# Side-chain substitutions in a minibinder against a truncated hemoglobin

The target is a group 1 truncated hemoglobin from Bacteroidota.

Target sequence: MKPLKFIIILLVAVTMANCSKSADNKNSNEKTVEVVEVTQTELSLYDRLGGAEGISLIVDDIIDAHINNPVIGAKFAHLKGNPEQLAVFQQHVKEFLGAGTGGTEKYTGKDIPTAHKGLQTTSTEFISTVDDIMKVLSQHNIDDQTKKDMLYIVYSFKDQIIGG

Starting binder sequence: DEVDEEIEMFEKEMREFKEAMDEKSDDDDDDDRIFMGDLADFLREAKEEAKSSDFSKEQRRAIIKALRRQLKRFKKFFDIEREEEEDD

All structures and binding outcomes here are computer predictions, not measurements.

## Candidate 1

The binder substitutions Leu43→Ile and Gln59→His together came out far behind the starting design in the prediction. Leu43, in helix 2, had packed against target Ile127, and Gln59, in helix 3, had hydrogen-bonded to the backbone of target Pro70. Neither replacement kept a steady contact, and either loss could have been responsible. The starting design remained the baseline.

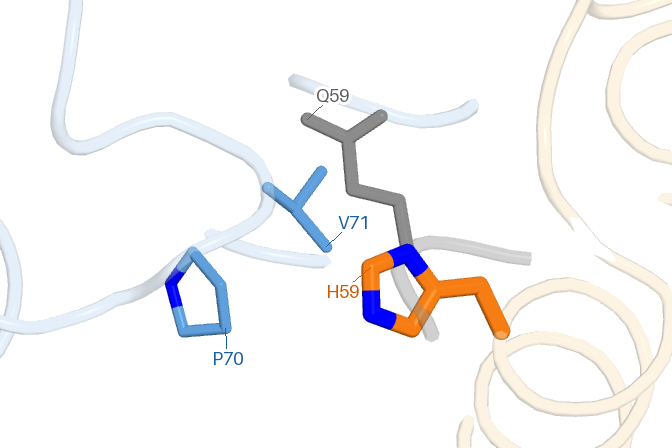
Gln59→His near target Pro70 and Val71, with the old side chain gray, the new one orange and target residues blue. These views use one predicted model apiece and draw its polar contacts as dashes; the text goes by what most predictions agree on, which may be fewer bonds.

## Candidate 2

Arg73→Phe left predicted affinity essentially unchanged and was not kept. This helix 3 position lost its salt bridge to target Asp131 but still packed against Met134. Binder Gln70 gained contacts with target Ile127, Val130 and Tyr155, which may have compensated.

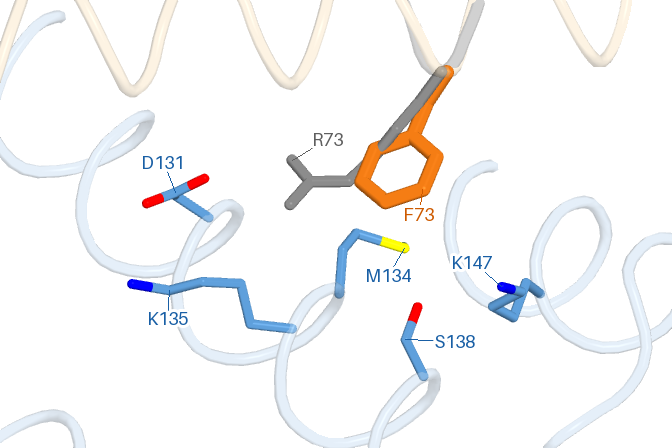
Arg73→Phe with target Asp131, Met134 and Lys135.

## Candidate 3

Ala46→Ser, in helix 2, ranked about level with the baseline and was set aside. Alanine had touched target Ser123 and Thr124, whereas serine touched only Ser123, and its hydroxyl found no steady hydrogen bond with the target.

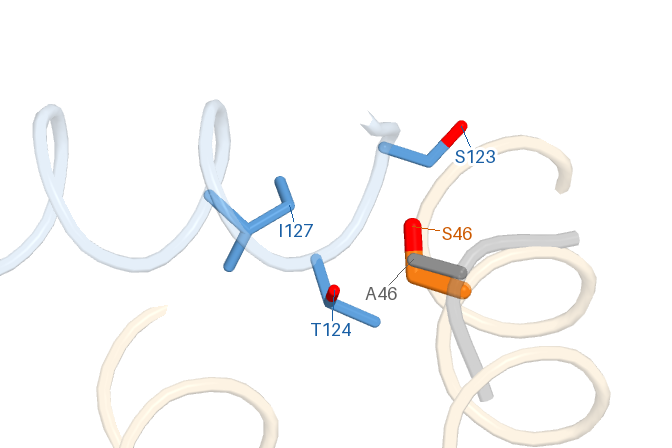
Ala46→Ser beside target Ser123, Thr124 and Ile127.

## Candidate 4

The calculation disfavored Ile63→Leu, so isoleucine stayed. From helix 3 it had reached both target Val71 and Thr124, while leucine reached only Thr124. Moving the side chain's branch point may have cost useful packing in this pose.

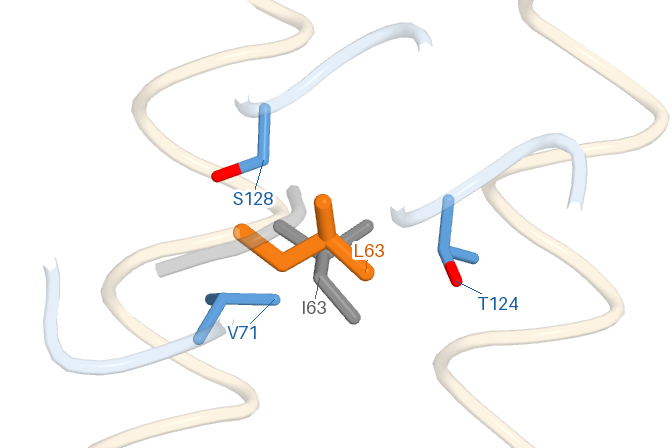
Ile63→Leu with target Val71, Thr124 and Ser128.

## Candidate 5

With Ala50→Leu, predicted affinity increased, and this candidate became the baseline. Both residues, in helix 2, only grazed target Thr124, so local contacts did not explain the gain. Elsewhere, binder Phe74 gained packing against target Tyr155, hinting at an indirect effect on how the helices sat.

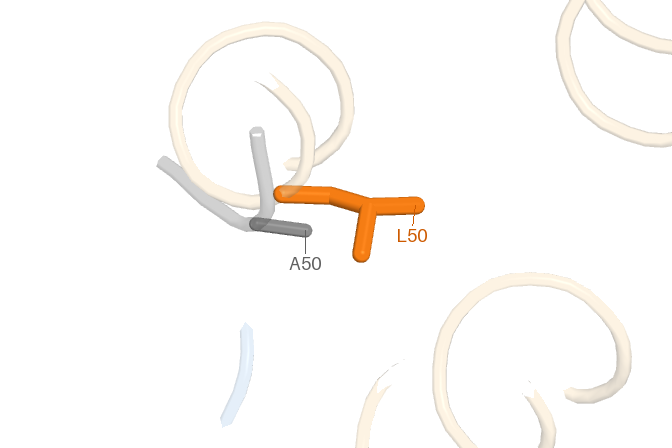
Ala50→Leu, with the old binder superimposed on the new pose.

## Candidate 6

Leu39→Val combined with Phe77→Tyr came out ahead in the prediction, and both entered the baseline. Valine preserved helix 2's contact with target Tyr155. Tyrosine, in helix 3, kept the ring's packing against target Asp144, Lys147, Lys148 and Leu151, while a hydrogen bond to Lys147 replaced a backbone one to Lys148.

Binder Asp32 also gained a salt bridge to target Lys148, and binder Gln70 a hydrogen bond to target Tyr155. A ring bearing a hydroxyl plausibly suited this charged patch, but neither substitution was tested alone.

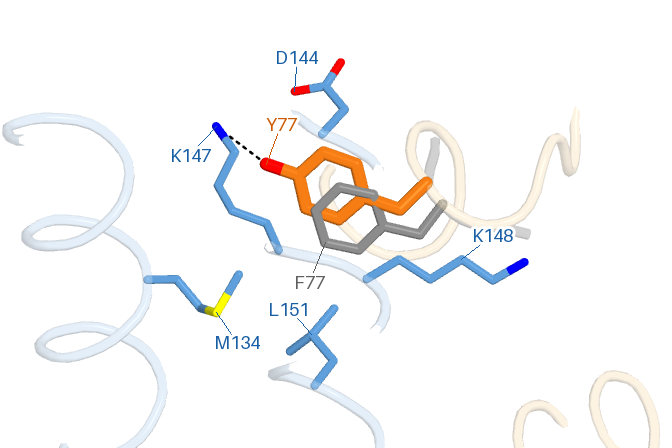
Phe77→Tyr among target Asp144, Lys147, Lys148 and Leu151.

## Candidate 7

The candidate carrying Phe42→His and Ala62→His was expected to be a weaker binder and was discarded. Phe42, in helix 2, had nestled among target Ser123, Phe126, Ile127, Tyr155, Lys158 and Ile162. The smaller, more polar histidine lost Tyr155 and may have suited this largely hydrophobic site poorly. His62, in helix 3, hydrogen-bonded to target Asn69 and Ser128, where alanine had only brushed Pro70 and Val71, yet the pair brought no net gain.

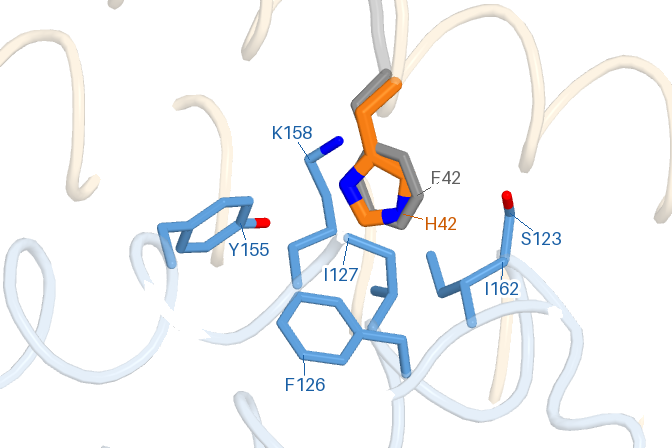
Phe42→His surrounded by target Phe126, Ile127, Tyr155 and Ile162.

## Candidate 8

Ile63→Val made no appreciable difference to the prediction and was not adopted. Valine, β-branched like isoleucine, still reached target Val71 and Thr124, suggesting that isoleucine's extra carbon was dispensable.

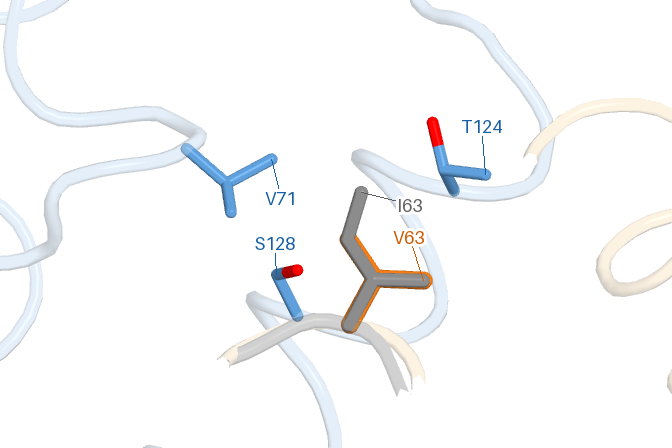
Ile63→Val with target Val71, Thr124 and Ser128.

## Candidate 9

After Lys12→Glu, predicted affinity held steady, as did the baseline. Neither residue at this helix 1 position made lasting contact with the target, which probably explains why reversing the charge mattered little.

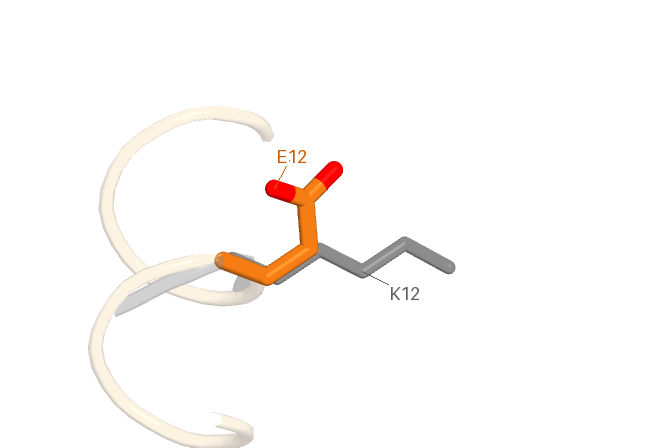
Lys12→Glu, with no target residue close enough to draw.

## Candidate 10

Leu67→Lys with Gln70→Leu, both in helix 3, ranked worse and was dropped. Lysine still touched target Ile127, but brought a charge to a hydrophobic contact. Binder position 70 gave up its packing and hydrogen bond with target Tyr155 to lie against Val130 and Asp131. Either exchange of polarity could have been costly.

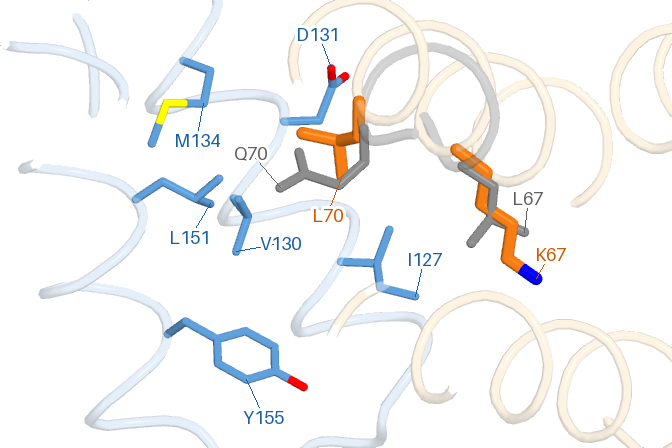
Leu67→Lys and Gln70→Leu near target Ile127, Val130, Asp131 and Tyr155.

## Candidate 11

Ile63→Leu, now paired with Arg73→Lys, was neither favored nor disfavored by the calculation, and the baseline stood. Unlike in candidate 4, leucine reached both target Val71 and Thr124, suggesting that this packing mattered more than branching itself. Lysine kept target Met134 but lost the salt bridge to Asp131, while binder Gln70 gained contacts with target Ile127 and Val130.

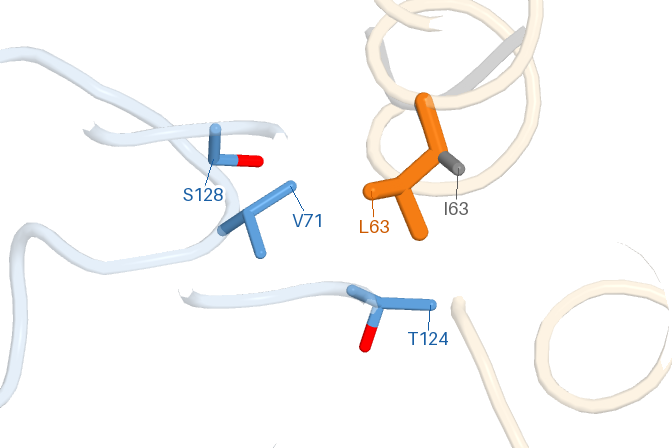
Ile63→Leu beside target Val71, Thr124 and Ser128.

## Candidate 12

Retried on the updated baseline, Arg73→Phe again ranked about the same and was left out. The ring lay against target Met134, the salt bridge to Asp131 disappeared, and binder Gln70 picked up target Ile127 and Val130. The salt bridge thus appeared replaceable in every variant at position 73.

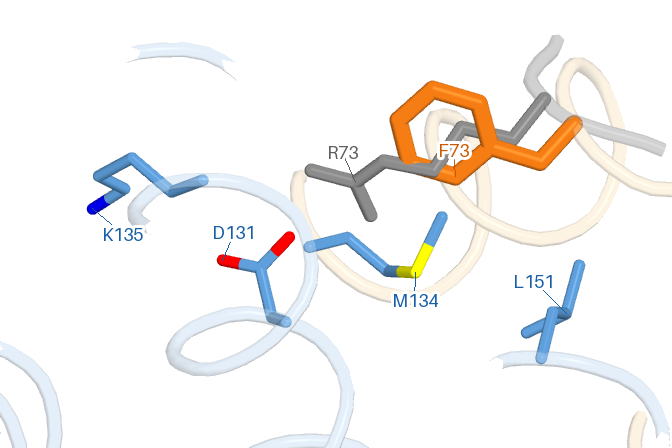
Arg73→Phe with target Asp131, Met134, Lys135 and Leu151.

## Candidate 13

Predicted affinity decreased with Leu67→Gln alone, so leucine was retained. Glutamine still touched target Ile127, but binder Glu45, Phe55 and Glu58 lost contacts with target Ser123, Thr124 and Pro70, respectively. Together with candidate 10, this suggested that Ile127 needed a nonpolar partner here.

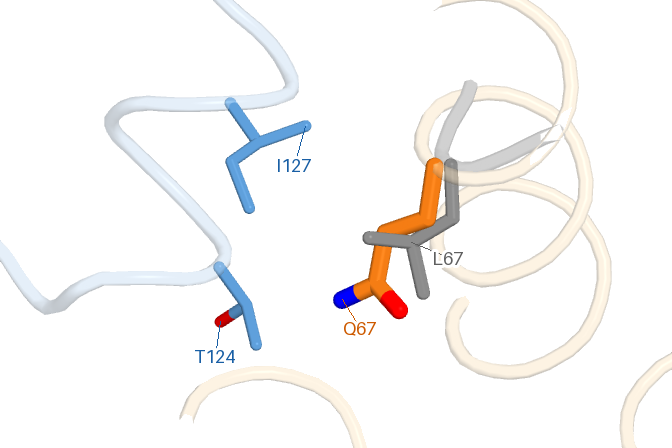
Leu67→Gln near target Thr124 and Ile127.

## Candidate 14

Glu49→Ala together with Phe78→Leu fell behind in the prediction and was rejected. Glu49, in helix 2, had hydrogen-bonded to target Thr122 and Thr124 and to the backbone of Ser123 and Thr124. A carboxylate suits such donors at the start of a helix, and alanine could not replace it. In helix 3, leucine lost Phe78's packing against target Lys148 and Tyr152. The two costs could not be separated.

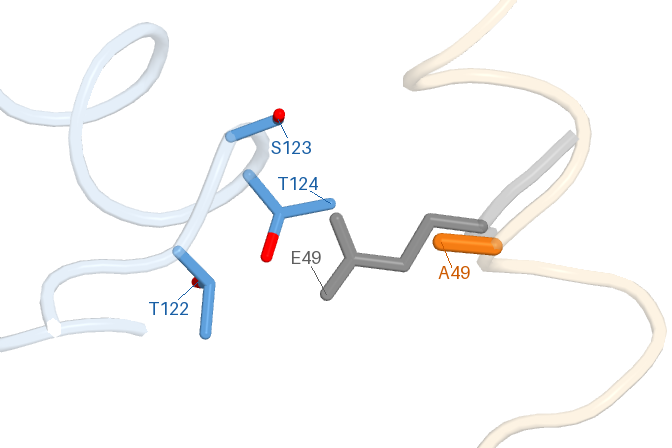
Glu49→Ala beside target Thr122, Ser123 and Thr124.

## Candidate 15

The calculation disfavored the helix 3 pair Phe74→Tyr and Phe78→Asn, and neither was kept. Tyr74 held on to target Leu151 but lost Tyr155. Asn78, like leucine before it, made no steady target contact, suggesting that a large ring was needed to reach Lys148 and Tyr152.

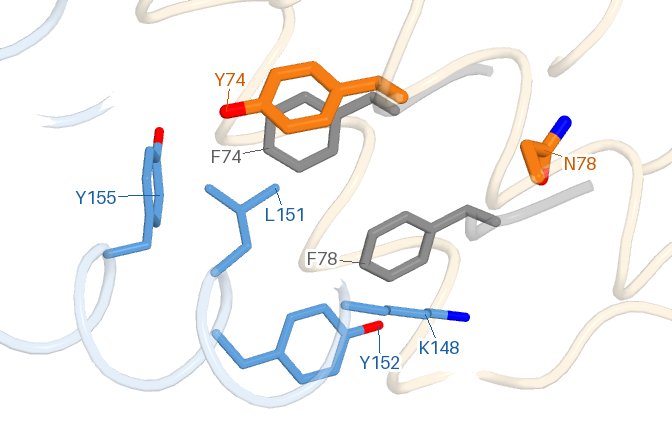
Phe74→Tyr and Phe78→Asn with target Lys148, Leu151, Tyr152 and Tyr155.

## Candidate 16

Combining Glu49→Ala with Phe74→Tyr gave a weaker predicted binder, leaving the baseline in place. Alanine again forfeited the hydrogen bonds to target Thr122, Ser123 and Thr124. Tyr74 kept its packing on target Leu151 and Tyr155 and hydrogen-bonded to the latter, but binder Gln70 lost its own bond to that residue, as in candidate 15. Neither substitution could be blamed individually.

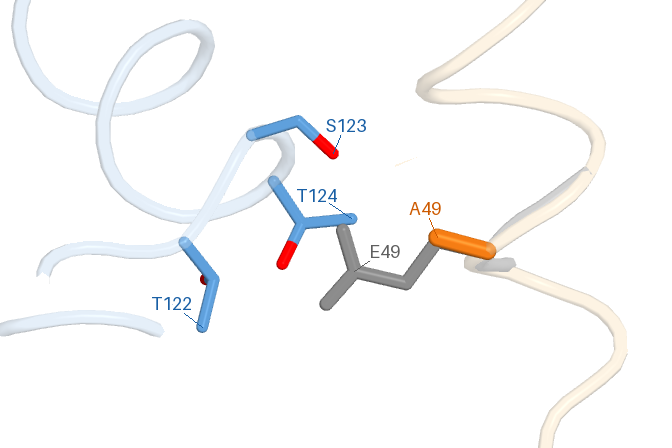
Glu49→Ala with target Thr122, Ser123 and Thr124.

## What the predictions favor

Candidate 6, carrying Leu39→Val, Ala50→Leu and Phe77→Tyr, was the best design overall. It ranked better than the starting design, and its interface was predicted with confidence.

Final binder sequence: DEVDEEIEMFEKEMREFKEAMDEKSDDDDDDDRIFMGDVADFLREAKEELKSSDFSKEQRRAIIKALRRQLKRFKKYFDIEREEEEDD

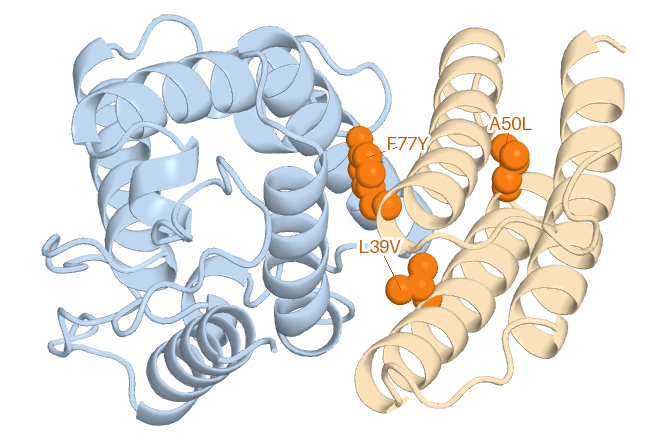
The final complex, with the target pale blue, the binder pale orange and the substituted side chains as orange spheres.

The predictions favor hydrophobic coverage of the target surface around Ile127, Leu151 and Tyr155. In the binder, this came from phenylalanine at 35, 42 and 74, valine at 39 and leucine at 43 and 67. Aromatic rings at binder 77 and 78 covered the patch around target Lys148, and an aliphatic residue at 63 did best when it reached both target Val71 and Thr124. Leucine at 50 was favored despite little direct contact.

The favored design also placed polar binder residues where they had partners: Glu49 at target Thr122 to Thr124, Gln59 at the backbone of target Pro70, Gln70 at target Tyr155, and Asp32 at target Lys148 and Tyr152. Binder positions 12, 46 and 73 tolerated the changes tried.

The clearest thing to avoid is a polar residue at binder position 67. On the less certain evidence of paired substitutions, the predictions also argue against isoleucine at 43, histidine at 42 or 59, alanine at 49, leucine at 70, tyrosine at 74 and loss of the ring at 78.